Reshaping a nanobody against a Clostridium helix-turn-helix protein

A phenylalanine on one helix is the landmark of this site, which also offers a binder several leucines, two asparagines and a scattering of charges. The target is a helix-turn-helix domain protein from Clostridium, and the binder is a nanobody. All structures here are models, and every effect on binding is a computed estimate that no experiment has tested.

Target sequence: MNKTTTFREVFETVETGSFAAYKDLPENTLAEKIIKLRMLNGLTQRQFAARCGIGYSSLCRYEVGGVINSDNLEKIIGALNLDVHYFD

Starting nanobody: QVQLVEYGGGSVQAGGYLRLSCVASGSTIGIIRMGWYRQAPGKERELVASINVFGDTNYADSVKGRFTISRDNAKNTVYLQMNSLKPEDTAVYYCAALSLRGGPTEYWGQGTQVTVSS

The predicted pose of the binder on its target:
């Protein structure tokens, strides 16, 4: 059974010596993938939005399942050097 | 997959310096964090320093102010500048990378020995 990690627990453990705390986050939906990417980088929503060049309020909507346009997906892909099909 | 190769290990006297480098090759798209870990004999492997794709760094308390991690994304290379070395820094130093391609995967180098003598 995969361990489910709360947001606070993930933040507090991210740099203590293992990447394992974040690899168990779900990534079945687009929202889950975006949350996981942010948490694996150790960033708040404001920081992640700024680093990717997208709006803070837009990121907040995406993380709860809101529709994301292709321009903002491309910005996330470019900022993190991901495969161009990462979100397919 | 991803191959990591460490360079720059060796022996120095206390107070000396070394610069480690780690070159990543293969399928490097999706690497979101790279770092250095070390393991002394009889001890658990510990994080020394890490850097994400944005250049944000994190350091173990025992090396803050003495070690600096940096990244050259064009060369897929990570560096560890180690200054003011102490005998306690003696360990095998491993490069590690976290990739998200095909699910989260940790890749490890073979390690390079750093020995600091009194």
């Amino acid at each position: 059974m995969n361990k489910t990690t709360t947001f606070r627990e993930v933040f507090e453990t991210v740099e203590t010596g293992s990447f394992a705390a974040y690899k168990d986050l779900p990534e079945n939906t687009l929202a889950e993938k975006i949350i996981k990417l942010r948490m694996l980088n150790g960033l708040t929503q404001r920081q992640f939005a700024a680093r990717c060049g997208i709006g803070y309020s837009s990121l907040c909507r995406y993380e709860v399942g809101g529709v994301i346009n292709s321009d903002n997906l491309e910005k996330i892909i470019g900022a993190l050097n991901l495969d161009v099909h990462y979100f397919d | 997959q991803v191959q990591l190769v460490e360079y720059g290990g060796g022996s120095v006297q206390a107070g000396g310096y070394l610069r480690l480098s780690c070159v990543a090759s293969g399928s490097t798209i999706g690497i979101i964090r790279m770092g250095w870990y070390r393991q002394a004999p009889g001890k658990e492997r510990e994080l020394v320093a890490s850097i994400n794709v944005f250049g944000d760094t994190n350091y173990a308390d025992s090396v803050k102010g003495r070690f600096t991690i940096s990244r050259d994304n064009a060369k897929n290379t990570v560096y560890l500048q180690m200054n003011s070395l102490k005998p306690e820094d003696t360990a095998v130093y491993y490069c590690a990378a976290l990739s998200l391609r095909g699910g989260p995967t940790e890749y490890w180098g073979q390690g390079t020995q750093v020995t600091v003598s009194s």

Residues are numbered sequentially along each chain, not by an antibody scheme. At the start, the nanobody's CDR1 meets target F19, L40 and N81, its CDR2 lies against target N41, L43, R51, A79 and L80, and its CDR3 reaches target F19, L37, L40, D83 and Y86. Each step makes one swap in the parent, meaning the best design so far, and is judged against it.

1. What does P104W, a tryptophan for a proline in CDR3, do? Result: Predicted binding is essentially unchanged, and the parent stays. The proline only grazes target K23, E27 and K36, whereas the tryptophan rests against target F19 and K23. Elsewhere, binder T28 gains a backbone hydrogen bond to target N81, but binder L100 loses contact with target L37. The gains and the loss may cancel.

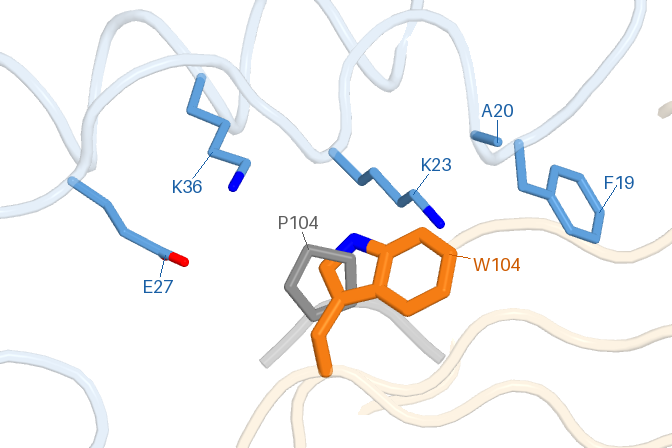
P104W is shown with the old side chain in gray, the new one in orange, and target F19, K23, E27 and K36 in blue. Here and below, any dashes link polar atoms that lie close in one sampled model; only those that persist from model to model count as bonds in the text.

2. How does F54M, which trades a CDR2 ring for a flexible chain, fare? Result: It comes out behind in the prediction. The phenylalanine nestles among target L43, R51, A79 and L80, while the methionine variant cannot be placed reliably. Both are hydrophobic, so the ring's breadth and rigidity probably matter.

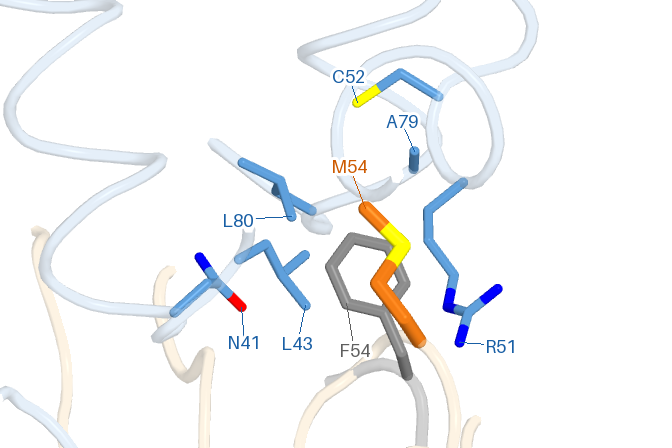
F54M is shown among target L43, R51, A79 and L80.

3. What follows from trimming a CDR1 side chain with I29A? Result: The swap is expected to hurt. The isoleucine only brushes target N81 and D83, yet with alanine the model finds no convincing binding arrangement. Such light contacts do not explain the loss; perhaps the isoleucine supports the shape of its own loop.

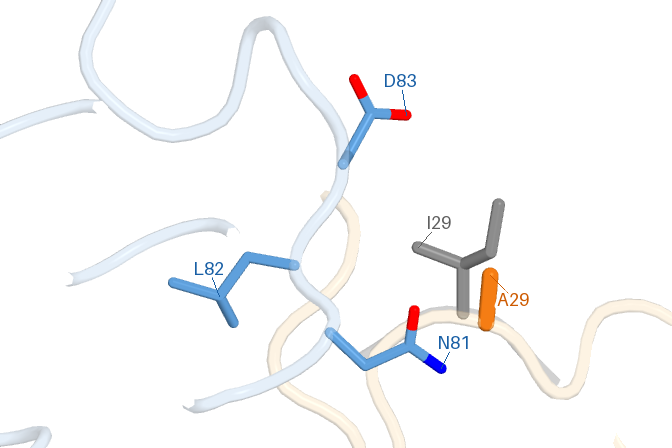
I29A appears beside target N81, L82 and D83.

4. And what of a larger residue there, with I29Y? Result: The calculation disfavors it. Tyrosine could in principle extend the isoleucine's faint contact with target N81 and D83, but no dependable complex emerges. The position may be sensitive to side-chain shape, since both adding and removing bulk are costly.

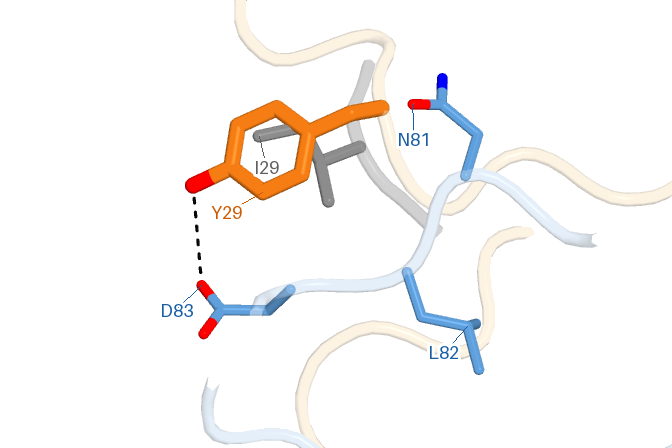
I29Y is drawn with target N81, L82 and D83.

5. What happens when N58K puts a positive charge in CDR2? Result: Predicted binding is reduced. The asparagine is just within reach of target E15, which looks like a natural partner for lysine. The variant's placement is too uncertain to show any such pairing, so a nearby opposite charge is not enough to recommend a swap.

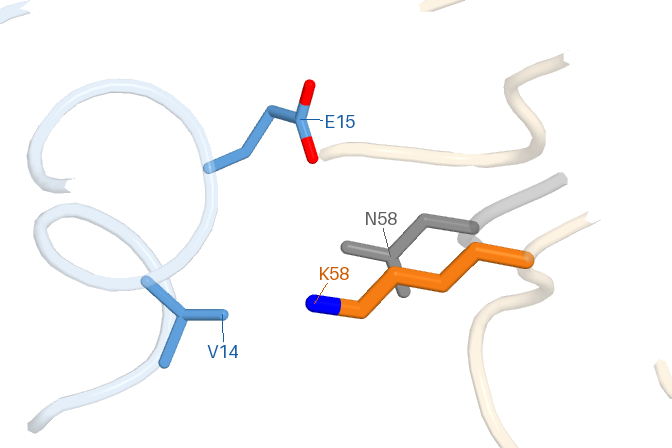
N58K is shown near target V14 and E15.

6. How does the design respond to E106M, which removes a CDR3 charge? Result: The swap is expected to reduce affinity. The glutamate lies against target F19, and although methionine often suits aromatic neighbors, this variant has no well-defined position on the target. The old contact offers no clear reason why.

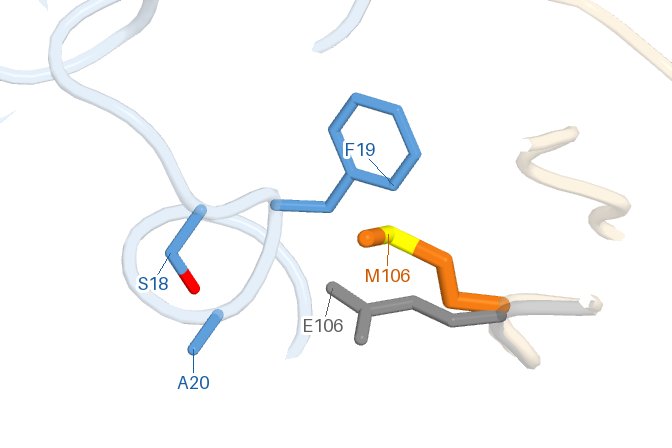
The E106M variant is laid onto the parent's pose beside target S18, F19 and A20.

7. What is the effect of N52H, an imidazole ring for an amide in CDR2? Result: The variant falls behind the parent in the prediction. The asparagine hydrogen-bonds to the backbone of target N41, and with histidine the modeled complex becomes unreliable. A backbone partner has little freedom to adjust, so the ring may not fit the geometry.

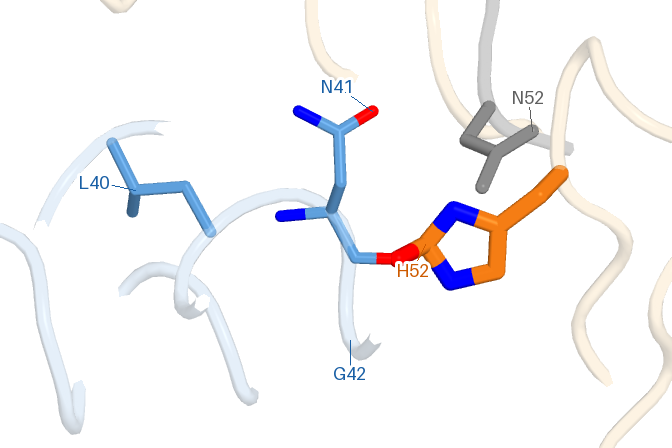
N52H appears with target L40, N41 and G42.

8. What about N52D, which keeps the shape but adds a charge? Result: This is also expected to hurt. No trustworthy pose remains to show the bond to the target's N41 backbone. Aspartate lacks asparagine's NH2 group, which suggests that the position needs a hydrogen-bond donor or tolerates charge poorly.

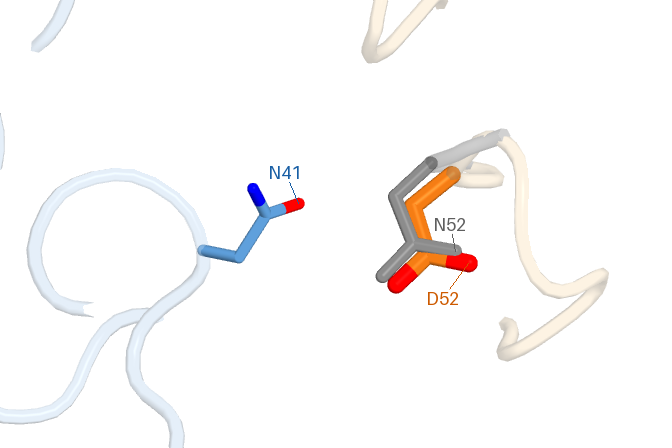
N52D is drawn next to target N41.

9. Where does R33Q, a shorter and neutral residue in CDR1, leave the design? Result: It is about level in the prediction, and the arginine is retained. Both side chains lean on target F19. Arginine hydrogen-bonds to the backbone of target L40, while glutamine bonds to target S18, so one polar contact seems to stand in for the other.

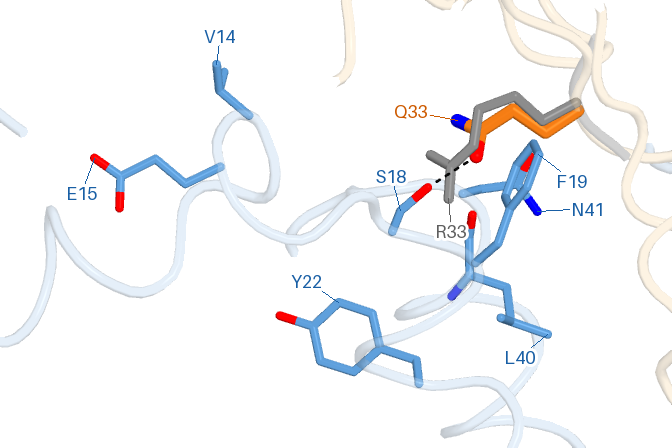
R33Q is shown with target S18, F19, L40 and N41.

10. What comes of D56Y, an aromatic residue for an acid in CDR2? Result: It is disfavored by the calculation. The aspartate forms a salt bridge with target R51, which neutral tyrosine cannot reproduce, and the variant lacks a credible fit. Losing that charge pair is the likely cause, though added bulk may contribute.

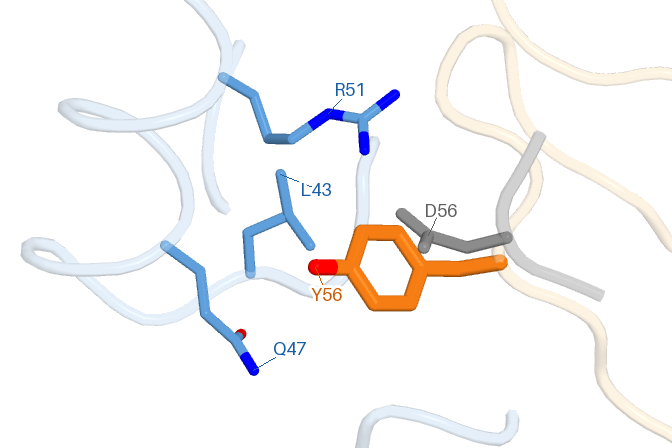
D56Y appears beside target L43, Q47 and R51.

11. How does N52Q, which lengthens the CDR2 amide by one carbon, compare? Result: Predicted binding drops. Glutamine has the same group that asparagine uses to bond to the target's N41 backbone, yet the model cannot place this variant with confidence. Together with histidine and aspartate, this suggests that both reach and chemistry matter here.

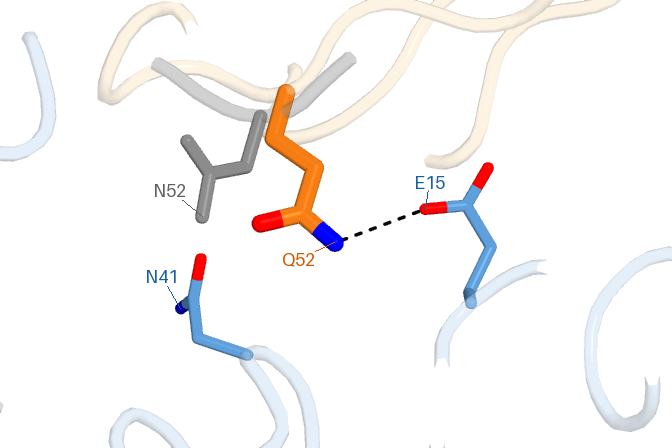
N52Q is drawn with target E15 and N41.

12. What does a small polar residue do in CDR1, with I29S? Result: The swap is expected to lower affinity, so the starting design is still the parent. The isoleucine's glancing contacts with target N81 and D83 give way to an uncertain complex. Like alanine and tyrosine, serine may be a poor shape for supporting this loop.

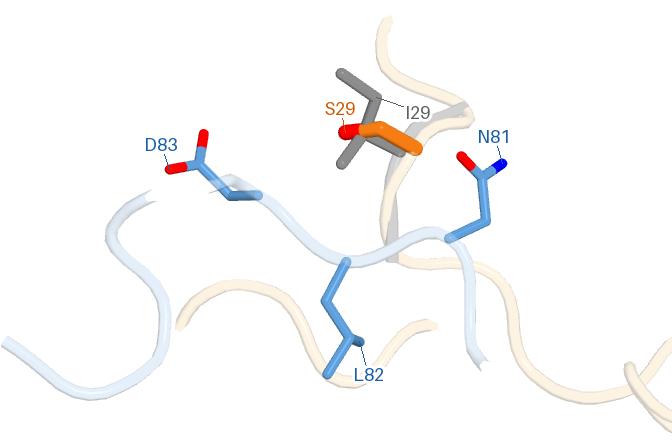
The I29S variant is overlaid on the parent's pose near target N81, L82 and D83.

13. What happens when L100R replaces a hydrophobic CDR3 residue with a charged one? Result: Predicted binding is improved, and this becomes the parent. Arginine keeps the leucine's packing against target L37, L40 and Y86, and adds a salt bridge to target E27 and a hydrogen bond to Y86. Binder T28 also gains a backbone hydrogen bond to target N81. Arginine's long stem apparently does the leucine's job, while the new polar contacts outweigh the nearby positive charge of target K36.

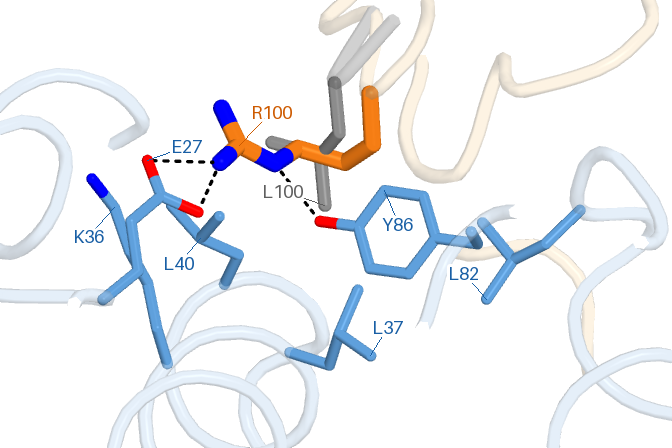
L100R is shown among target E27, K36, L37, L40 and Y86.

14. What does G35S, which gives a CDR1 glycine a small side chain, do? Result: It comes out ahead in the prediction and is carried forward. Neither residue touches the target steadily, but the nanobody shifts. Binder L98 and E106 now lie against target K23, while binder R100 loses its hydrogen bond to target Y86. The benefit is presumably indirect, perhaps through how the nanobody holds its loops.

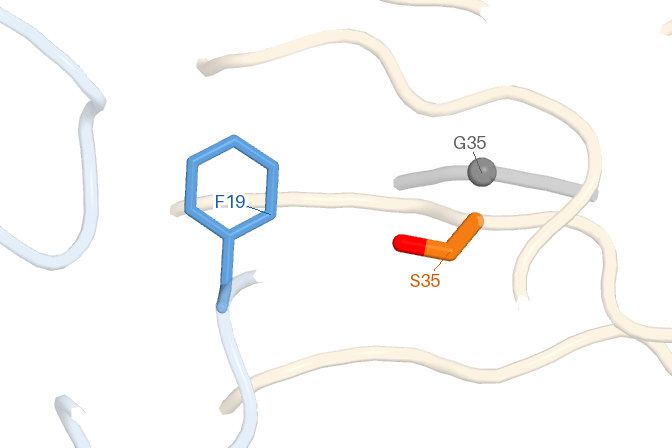
G35S is drawn with target F19.

15. How does I29V, which shortens the CDR1 isoleucine by one carbon, fare? Result: Predicted binding is about the same, and isoleucine stays. In the current parent it rests on target D83, and valine does likewise. Both are hydrophobic and branch next to the backbone, a combination missing from alanine, tyrosine and serine. That may be what the position needs, although those three were tried in an earlier parent.

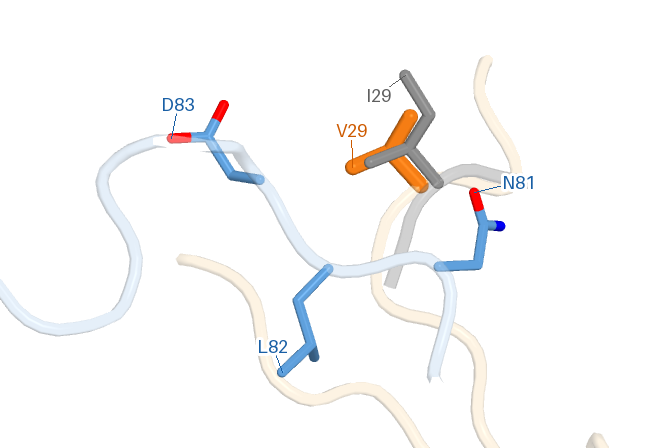
I29V appears alongside target N81, L82 and D83.

16. What follows from removing a CDR2 hydroxyl with S50A? Result: The calculation disfavors the swap. The serine sits against target F19, whereas alanine makes no lasting target contact. The nanobody also moves, and binder R33 loses both its packing against target N41 and its hydrogen bond to that residue's backbone. The hydroxyl may help keep neighboring contacts aligned.

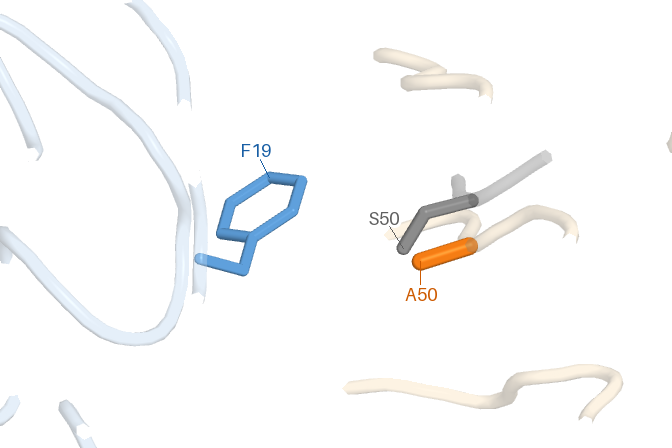
S50A is shown beside target F19.

17. What is the effect of I32S, a small polar residue at another CDR1 position? Result: Predicted binding is sharply reduced. The isoleucine presses against target L40 and L80, and the serine variant finds no reliable seat. Serine is probably too short and too polar to cover these leucines.

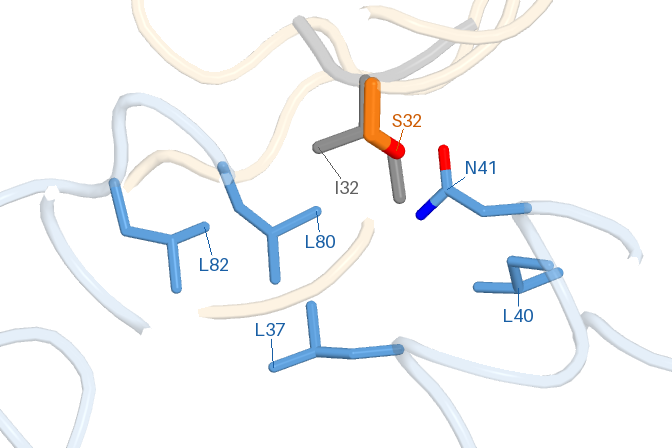
I32S is drawn among target L37, L40, L80 and L82.

18. And I32N, which is closer to isoleucine in size? Result: It too comes out far behind in the prediction. The packing against target L40 and L80 again gives way to an ill-defined complex. Extra size does not rescue a polar residue, which points to a need for hydrophobic surface.

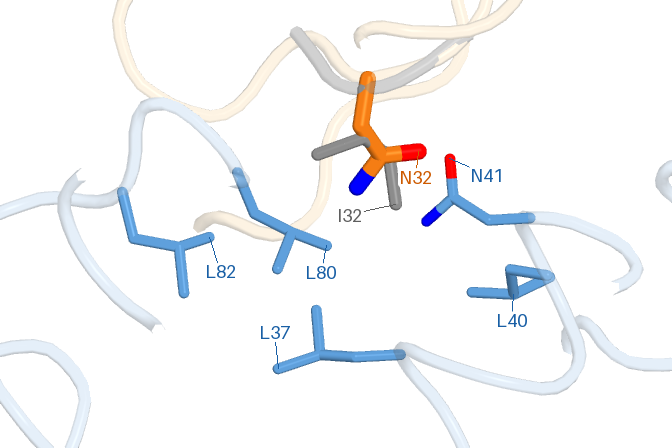
I32N appears with target L37, L40, L80 and L82.

19. What happens when N58D puts a negative charge in CDR2? Result: The swap is expected to enhance affinity and is kept. In this parent the asparagine only skims target G17 and F19, while aspartate settles against target T16 and hydrogen-bonds to the backbone of G17. A short carboxylate is well suited to accepting a bond from a backbone NH, which the lysine tried earlier could not do, and this may explain the preference.

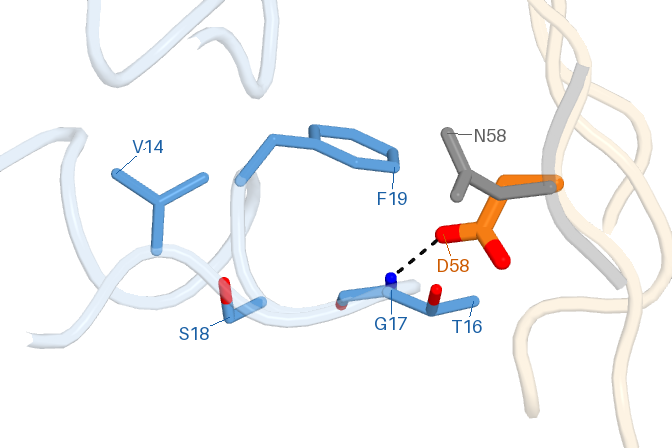
N58D is shown with target T16, G17 and F19.

The best design overall carries L100R, G35S and N58D, and it comes out far ahead of the start in the prediction, with a confidently modeled interface.

Final nanobody: QVQLVEYGGGSVQAGGYLRLSCVASGSTIGIIRMSWYRQAPGKERELVASINVFGDTDYADSVKGRFTISRDNAKNTVYLQMNSLKPEDTAVYYCAALSRRGGPTEYWGQGTQVTVSS

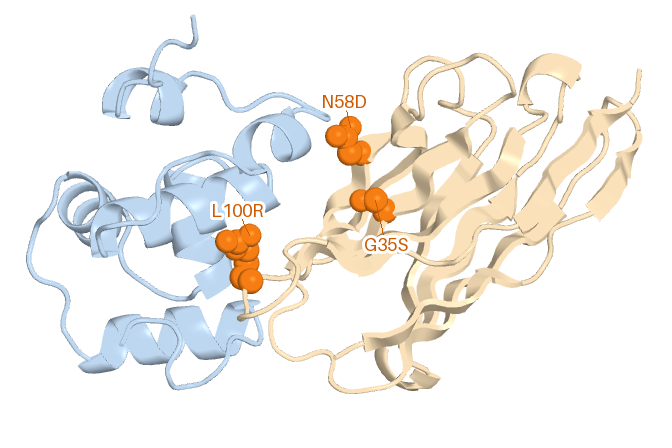
The final complex is shown with the target in pale blue, the binder in pale orange, and side chains that differ from the start as orange spheres.

Against this target, the predictions favor a hydrophobic center, with an aliphatic residue at binder position 32 over target L40 and L80, and an aromatic ring at 54 against target L43, A79 and L80. Around it they favor short polar side chains that reach the target's backbone: asparagine at 52 for N41, and aspartate at 58 for G17. Charge pairs complete the modeled interface, joining binder D56 to target R51, binder E106 to target K23, and binder R100 to target E27, with that arginine also covering target L37, L40 and Y86.

The calculations also prefer serine at binder position 50, beside target F19, and at 35, where it seems to act indirectly. They tolerate valine at 29, glutamine at 33 and tryptophan at 104 without clear gain. They argue most strongly against polar residues at 32, and also against altering the amide at 52, replacing the ring at 54 with methionine, giving up the acids at 56 or 106, placing lysine at 58, or departing from a branched hydrophobic residue at 29.